The target is the bacterial small ribosomal subunit protein uS9.

Target sequence: MPKFKKNNNKKIEKLPTSDCFYSVGRRKTAIAQVRLYKGKGDIFVNNKNAKDYFPEAFYTKLIEPLSDLSFQGKYDIYALVLGGGLSSQADAIKLGISRSLLKENPELKATLKKSKFLTRDSRVVERKKPGRKKARKSPQWAKR

Starting binder: EEEEDALALAFFQIILYAVEEDGGNLEKVAKQMVEDLDDEDYRIIKDLAAALAEEGDEKNAQIIKFVYQLLEEFRAQQ

Predicted complex (target, then binder):
Amino acid sequence: MPKFKKNNNKKIEKLPTSDCFYSVGRRKTAIAQVRLYKGKGDIFVNNKNAKDYFPEAFYTKLIEPLSDLSFQGKYDIYALVLGGGLSSQADAIKLGISRSLLKENPELKATLKKSKFLTRDSRVVERKKPGRKKARKSPQWAKR
Amino acid sequence: EEEEDALALAFFQIILYAVEEDGGNLEKVAKQMVEDLDDEDYRIIKDLAAALAEEGDEKNAQIIKFVYQLLEEFRAQQ
């Protein structure tokens, strides 16, 4: 069985047709893609309302870049998040929201940095060197 | 290894979803992601392309490989 298989059950099926501000956020092993649109404050995660996907504490955390900047009700957000636990997923989306806000309005950079909304916190606990990591893998399959 | 495989799987799915959402426009996908990735992410995506080819999934291996090549090109322009 292939180790890497696309899981169509998490695909975002109903994206707006207007332009968006796309970003990627990561926390530990959780990775989120965030698409930010001008809108009325709807936030969707993995095809569910974010309030239905996350416990209230995690939801409150992920919207901090919006609530702290008084942007409630101004944006619709469509997030697809994979990997990690719910807390890490919320952090990944939070970083993605912050990055998308910055892409829409670069003047927010100082404010977002001061609040630490643009900082990926901890990296994955155990770091691996780039390139070859195990002797059993032959160079001939990847390189000449 | 297990954490790297989990990250690679998540990147595989995120990239393919983005490609599908943007109508197969690999340049748009890479340009949208380029500034959000660190060196570890780039390495994982590069190794992912090789791993997909090793598994015999040449179609997706080529997609990931092209996205990686575009990411490196756009990163060099920043």

Nothing here was measured at the bench: every structure and every effect is a computed prediction.

Q: The first trial combines Leu9→Gln, Glu21→Phe and Glu40→Asp in the binder. Leu9 touches target Phe4, Glu21 meets target Leu15, Gln33 and Arg35, and Glu40 pairs with target Arg26. What happens?

A: The predicted effect is strongly negative, so the starting design remains the running best. The binder shifts. Gln9 gains a hydrogen bond to the backbone of target Lys5, but positions 21 and 40 lose their salt bridges, which may outweigh that gain.

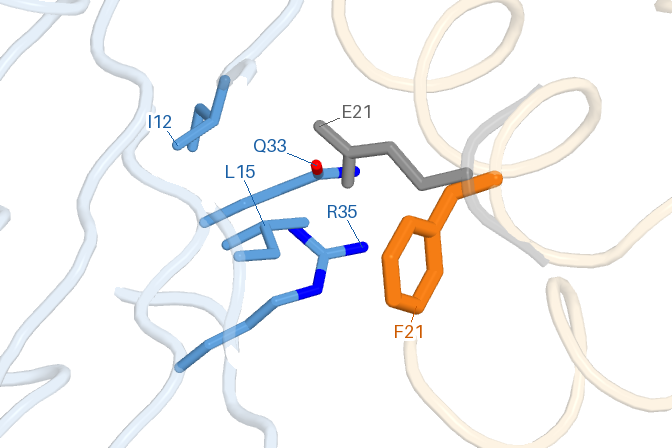
Glu21→Phe beside target Leu15, Gln33 and Arg35, with the old side chain gray, the new one orange and target residues blue. In every panel, a dashed line is a polar contact in that particular model; the text follows the consensus of the predictions, so the two can differ.

Q: Binder Leu16 rests against target Lys6, while Glu21 pairs with target Arg35. How does Leu16→Asn with Glu21→Tyr fare?

A: It has a large negative predicted effect. The binder moves, and neither new residue keeps a steady contact. Losing the acid opposite Arg35 is a plausible cause, though the mutations cannot be separated.

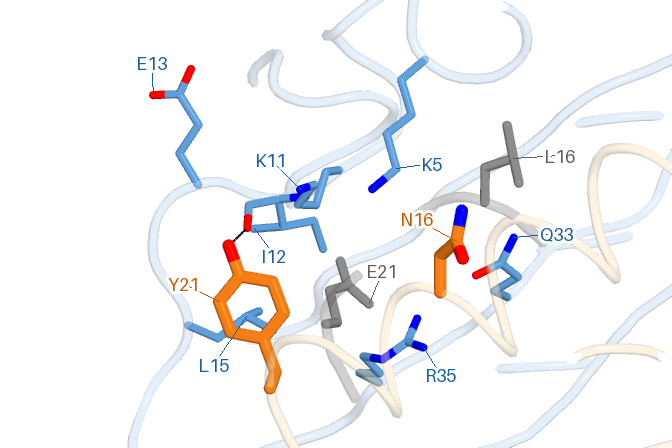
Glu21→Tyr and Leu16→Asn with target Lys5, Lys11, Leu15 and Arg35.

Q: In the binder's third helix, Glu40 and Asp41 both form salt bridges with target Arg26. What follows from Glu40→Arg and Asp41→Leu?

A: The prediction turns sharply negative, and the binder cannot be placed reliably. A positive charge and a hydrocarbon probably make poor partners for that arginine.

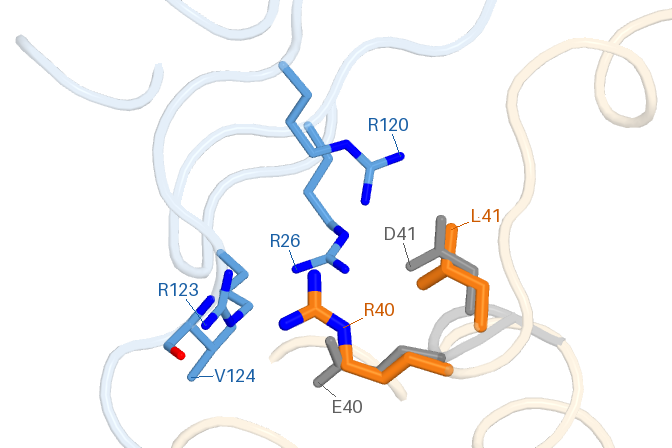
Glu40→Arg and Asp41→Leu laid onto the earlier pose, with target Arg26, Arg120 and Arg123.

Q: Binder Phe12 lies along target Phe4, Lys5 and Lys6, and Glu20 bridges target Lys6 and Lys11. What about Phe12→Tyr with Glu20→Arg?

A: The predicted effect is strongly negative. In a shifted pose, both new residues only graze the target's N-terminal loop. Repulsion between Arg20 and the lysines may contribute.

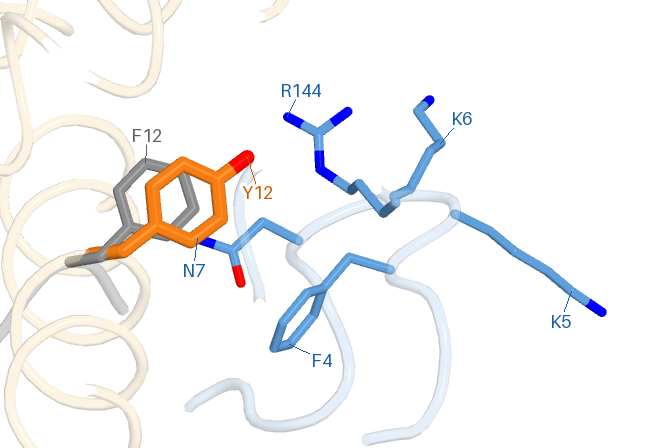
Phe12→Tyr with target Phe4, Lys5, Lys6 and Asn7.

Q: Binder Phe11 touches target Ile31, Glu20 pairs with those lysines, and Asp36 hydrogen-bonds to target Val24 and Arg99 while pairing with Lys103. What do Phe11→Tyr, Glu20→Asp and Asp36→Glu do?

A: Their predicted effect is large and negative, with no dependable placement of the binder. Every charge is preserved, which suggests that the length of an acid matters too.

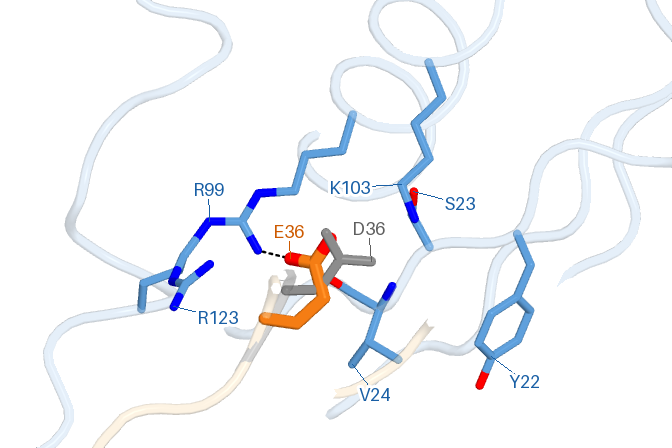
Asp36→Glu with target Ser23, Val24, Arg99 and Lys103.

Q: Binder Glu4 has no steady partner, whereas Asp41 pairs with target Arg26. What comes of Glu4→Gln and Asp41→Glu?

A: The predicted effect is neutral, and neither is kept. The longer Glu41 reaches both target Arg26 and Arg120, but binder Glu35 and Asp38 lose salt bridges, perhaps cancelling the gain.

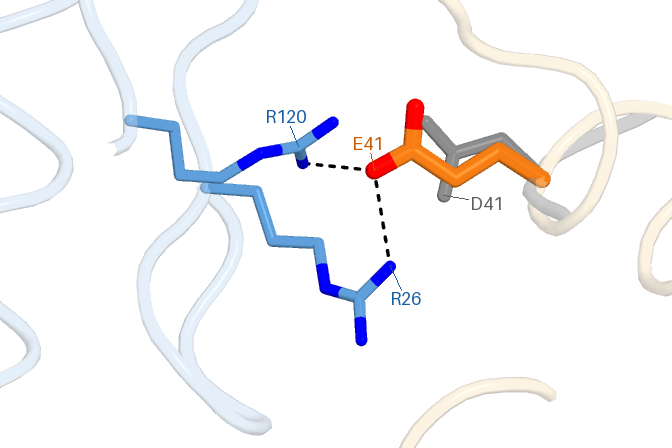
Asp41→Glu with target Arg26 and Arg120.

Q: Binder Phe12, Glu21 and Asp41 meet the target's N-terminal loop, Arg35 and Arg26, respectively. How do Phe12→Lys, Glu21→Pro and Asp41→Val turn out?

A: Strongly negative in the prediction, which finds no trustworthy pose. Possible causes include the missing acids, a lysine facing a basic loop, and proline's tendency to disrupt helices.

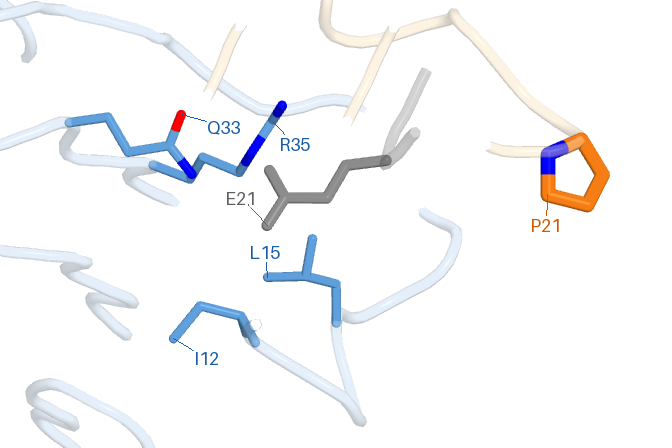
Glu21→Pro laid onto the earlier pose, with target Leu15, Gln33 and Arg35.

Q: Binder Glu21 and Glu40 pair with target Arg35 and Arg26, while Glu54 makes no lasting contact. What if we have Glu21→Asp, Glu40→Arg and Glu54→Lys?

A: The predicted effect is heavily negative, and the binder's position becomes uncertain. Reversing two charges probably suits this basic target poorly, and Asp21 may be too short.

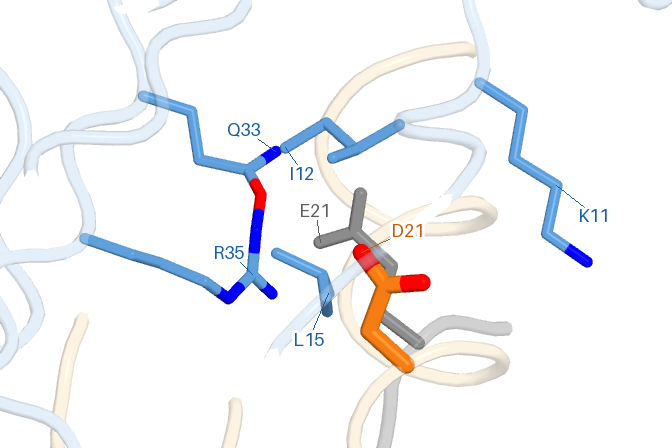
Glu21→Asp with target Leu15, Gln33 and Arg35.

Q: Binder Glu3 touches target Thr29, Phe11 touches target Ile31, and Glu55 lies against target Pro2, Lys3 and Phe4. What results from Glu3→Asn, Phe11→Tyr and Glu55→Met?

A: The prediction is essentially unchanged, so the running best stands. Asn3 and Tyr11 keep the same partners, while Met55 meets target Trp141 and Ala142 in a shifted pose. Contacts with the target's C-terminal tail seem to replace those lost near its N-terminus.

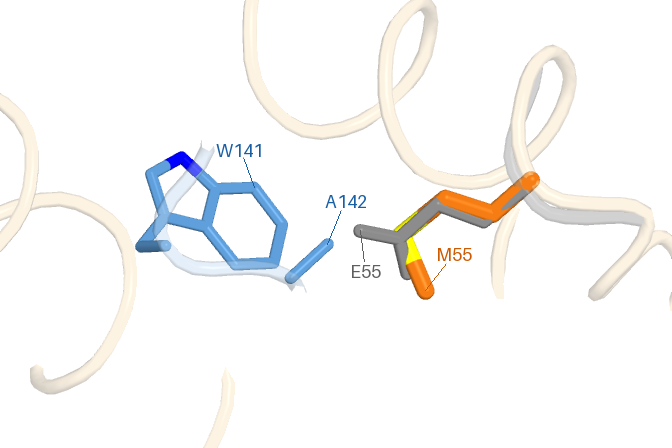
Glu55→Met with target Trp141 and Ala142, the old binder laid onto the new pose.

Q: Binder Gln13 hydrogen-bonds to the backbone of target Lys5 and touches Leu82, while Glu21 engages target Gln33 and Arg35. What do Gln13→Leu and Glu21→Phe bring?

A: A large negative predicted effect, with no well-defined complex. Neither new side chain can form the hydrogen bonds of the old, a likely reason.

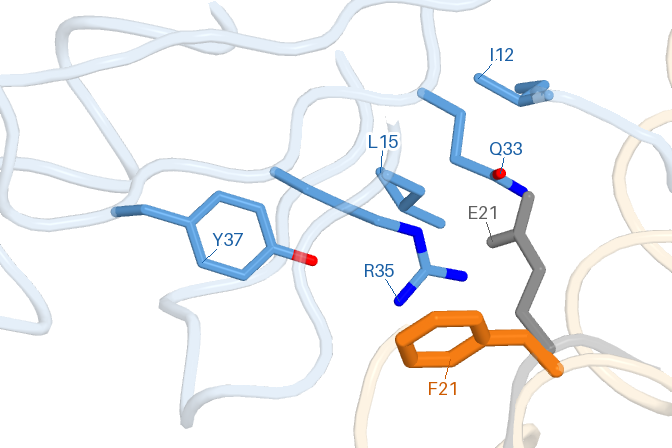
Glu21→Phe with target Leu15, Gln33, Arg35 and Tyr37.

Q: Binder Leu9 and Leu48 both touch target Phe4, and Tyr17 contacts target Lys6, Asn7, Lys10, Lys11 and Leu80. How do Leu9→Met, Tyr17→Glu and Leu48→Trp fare?

A: The predicted effect is strongly negative. The binder shifts, Met9 and Trp48 find no steady partners, and Glu17 only brushes Leu80. The old contacts seem to be lost with too little in return.

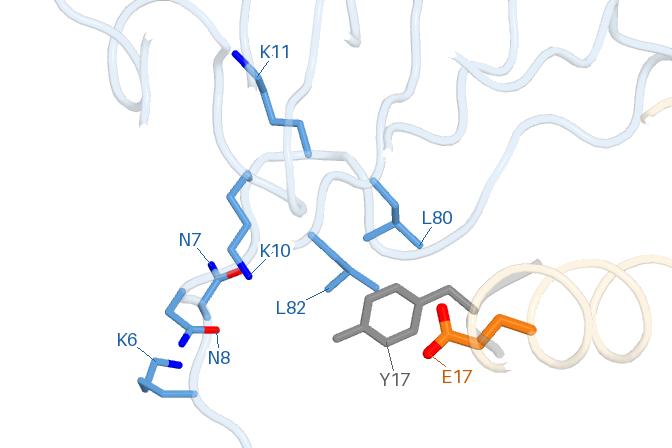
Tyr17→Glu with target Lys6, Asn7, Lys11 and Leu80.

Q: Leu37, in a binder loop, grazes target Val24, and Glu55 hydrogen-bonds to the backbone of target Lys3. What happens with Leu37→Arg and Glu55→Gln?

A: The prediction is sharply negative and gives no reliable arrangement to inspect. Making the binder more positive may be unfavorable against so many lysines and arginines.

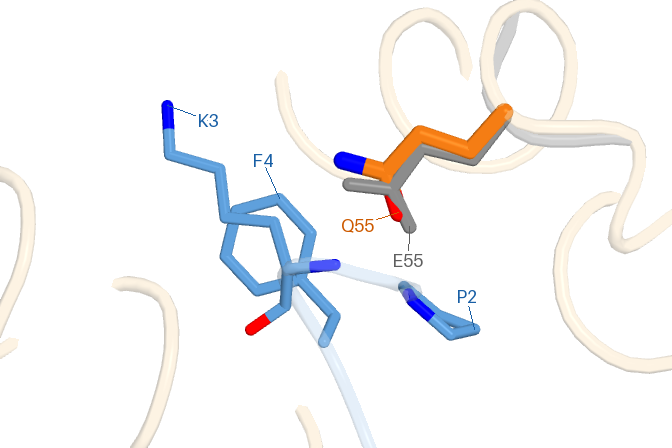
Glu55→Gln laid onto the earlier pose, with target Pro2, Lys3 and Phe4.

Q: Binder Glu20 bridges target Lys6 and Lys11, and Glu54 has no regular partner. What about Glu20→Asn with Glu54→Ala?

A: The predicted effect is negative. The pose moves, Asn20 merely skims target Asn8 and Asn9, and Ala54 stays unengaged. The lost salt bridges are the likelier cause.

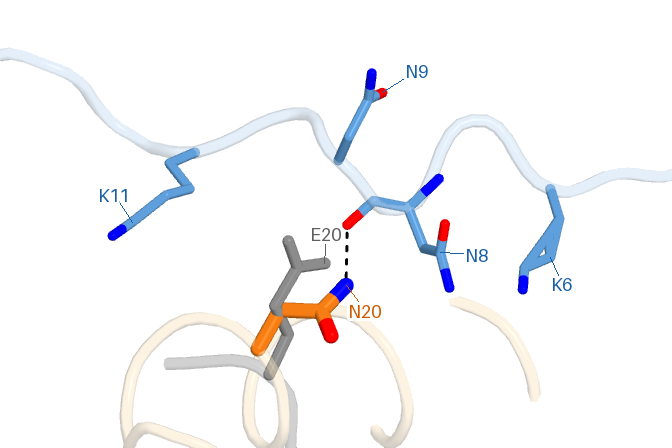
Glu20→Asn with target Lys6, Asn8, Asn9 and Lys11.

Q: Binder Leu7 sits on target Thr29 and Ile31, Glu21 pairs with target Arg35, and Glu54 is free. What follows from Leu7→Val, Glu21→Arg and Glu54→Asp?

A: A strongly negative predicted effect, leaving the starting design as the running best. As the binder shifts, Val7 trades target Ile31 for Arg26. Arg21 lands close to Arg35, where the like charges probably repel.

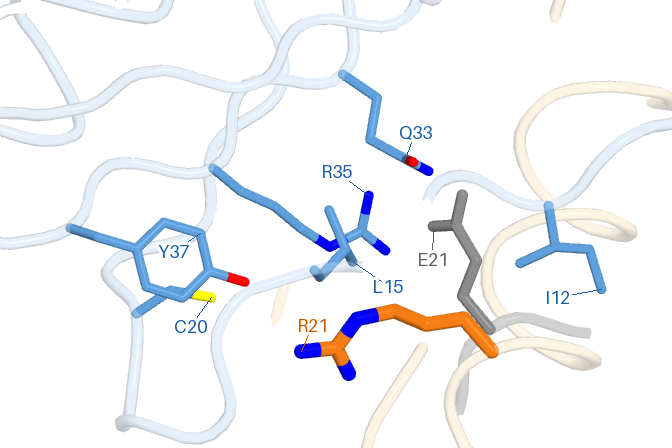
Glu21→Arg with target Leu15, Gln33 and Arg35.

Q: Early in the binder's first helix, Asp5 pairs with target Lys3, and Ala6 has no steady contact. What do Asp5→Glu and Ala6→Glu do?

A: The predicted effect is positive, and both mutations enter the running best. Glu5 keeps the salt bridge and also touches target Trp141. Glu6 hydrogen-bonds to target Thr29 and the backbone of Gly84, which alanine's methyl group cannot do. These added contacts plausibly anchor the helix, though neither mutation is tested alone.

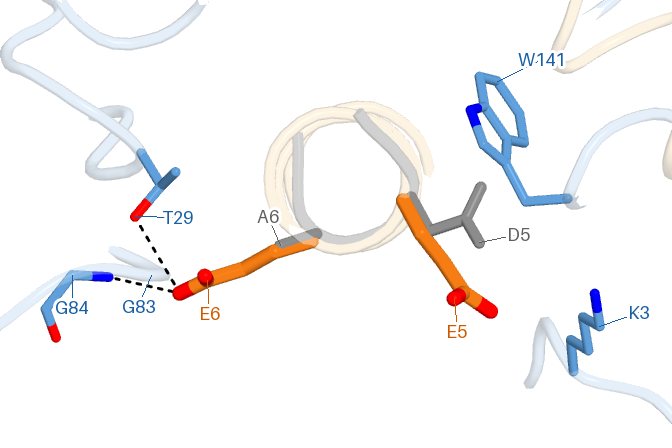
Asp5→Glu and Ala6→Glu with target Lys3, Thr29, Gly84 and Trp141.

Q: Binder Leu9 touches target Phe4, while Lys46 and Lys59 have no lasting partners. What comes of Leu9→Gln, Lys46→Arg and Lys59→Glu?

A: The predicted effect is neutral, and none is carried forward. Gln9 stays against Phe4 and hydrogen-bonds to the backbone of target Lys5, but binder Gln13 loses its bond there and Glu5 loses its salt bridge. This looks like an even exchange.

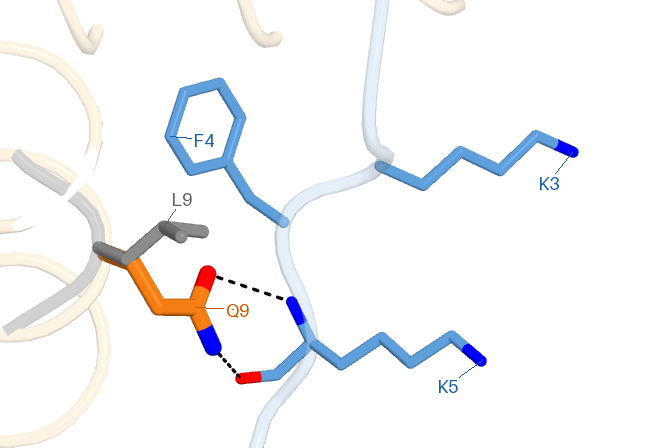
Leu9→Gln with target Lys3, Phe4 and Lys5.

Q: Binder Glu1 meets target Pro139 and Gln140, Glu3 meets target Thr29 and Val124, and Ile14 rests on target Gln33, Leu80 and Leu82. How do Glu1→Lys, Glu3→Asp and Ile14→Val turn out?

A: The prediction hardly moves, and the running best stays. Lys1 grazes target Trp141, Asp3 retains Thr29, and Val14 switches to target Ile31. The smaller hydrophobic side chain apparently finds adequate packing nearby.

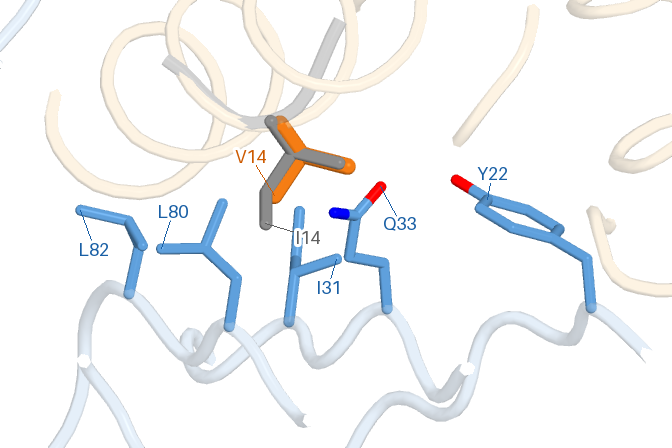
Ile14→Val with target Ile31, Gln33, Leu80 and Leu82.

Q: Binder Ala8 touches target Phe4 and Trp141, Leu16 touches target Lys6, and Tyr17 spans the target's N-terminal loop and Leu80. What results from Ala8→Gln, Leu16→Ala and Tyr17→Asp?

A: Together they have a positive predicted effect, and all join the running best. In a shifted pose, Gln8 has no steady partner and Ala16 touches Phe4. Asp17 keeps Leu80, hydrogen-bonds to target Gln33 and forms a salt bridge with target Arg35. Polar contacts with these strands may be worth more than packing against a loop. Glu17 does not make them in its earlier trial, but the accompanying mutations differ, so length is only one possible explanation.

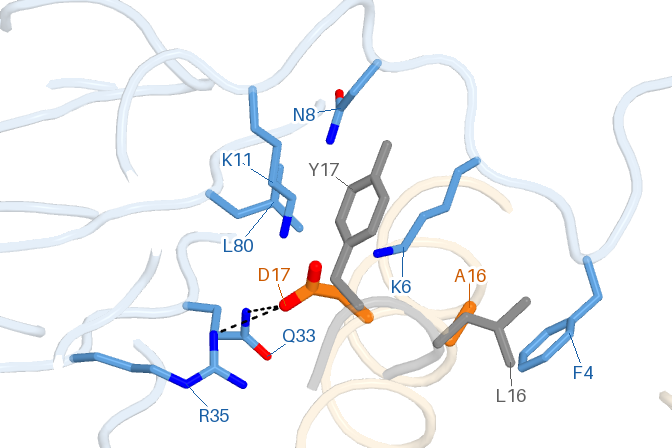
Tyr17→Asp and Leu16→Ala with target Phe4, Gln33, Arg35 and Leu80.

The overall best carries Asp5→Glu, Ala6→Glu, Ala8→Gln, Leu16→Ala and Tyr17→Asp. Relative to the start, the predicted effect is strongly positive, and the interface is modelled with confidence.

Final binder: EEEEEELQLAFFQIIADAVEEDGGNLEKVAKQMVEDLDDEDYRIIKDLAAALAEEGDEKNAQIIKFVYQLLEEFRAQQ

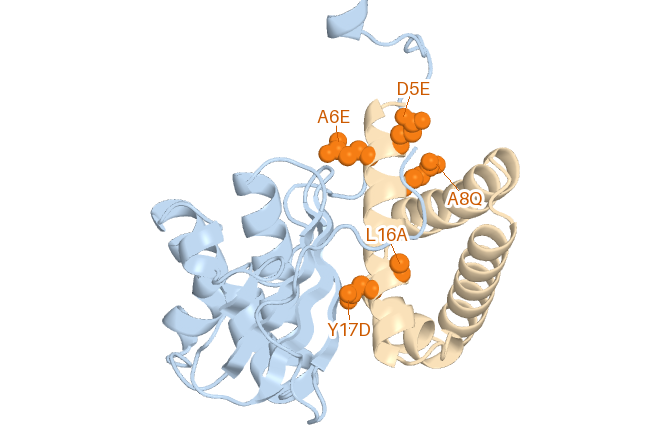
The final complex, with the target pale blue, the binder pale orange and the mutated side chains as orange spheres.

The predictions favor an acidic binder with a hydrophobic stripe on its first helix, where Leu7, Ala10, Phe11 and Ile14 cover target Ile31, Leu80 and Leu82. Tyr11 and Val14 appear tolerated. Around that stripe they favor well-placed acids: Glu6 at target Thr29 and Gly84, Asp17 and Glu21 near target Arg35, Glu20 at target Lys6, Asp36 at target Val24 and Lys103, and Glu40 and Asp41 at target Arg26.

They disfavor making positions 20, 21, 40 and 41 neutral or positive, and even swapping one acid for another can be risky. Every trial that replaces Glu20 or Glu21 comes out negative, although always alongside other mutations. Contacts with the target's two ends vary between poses and look less dependable than those with its strands.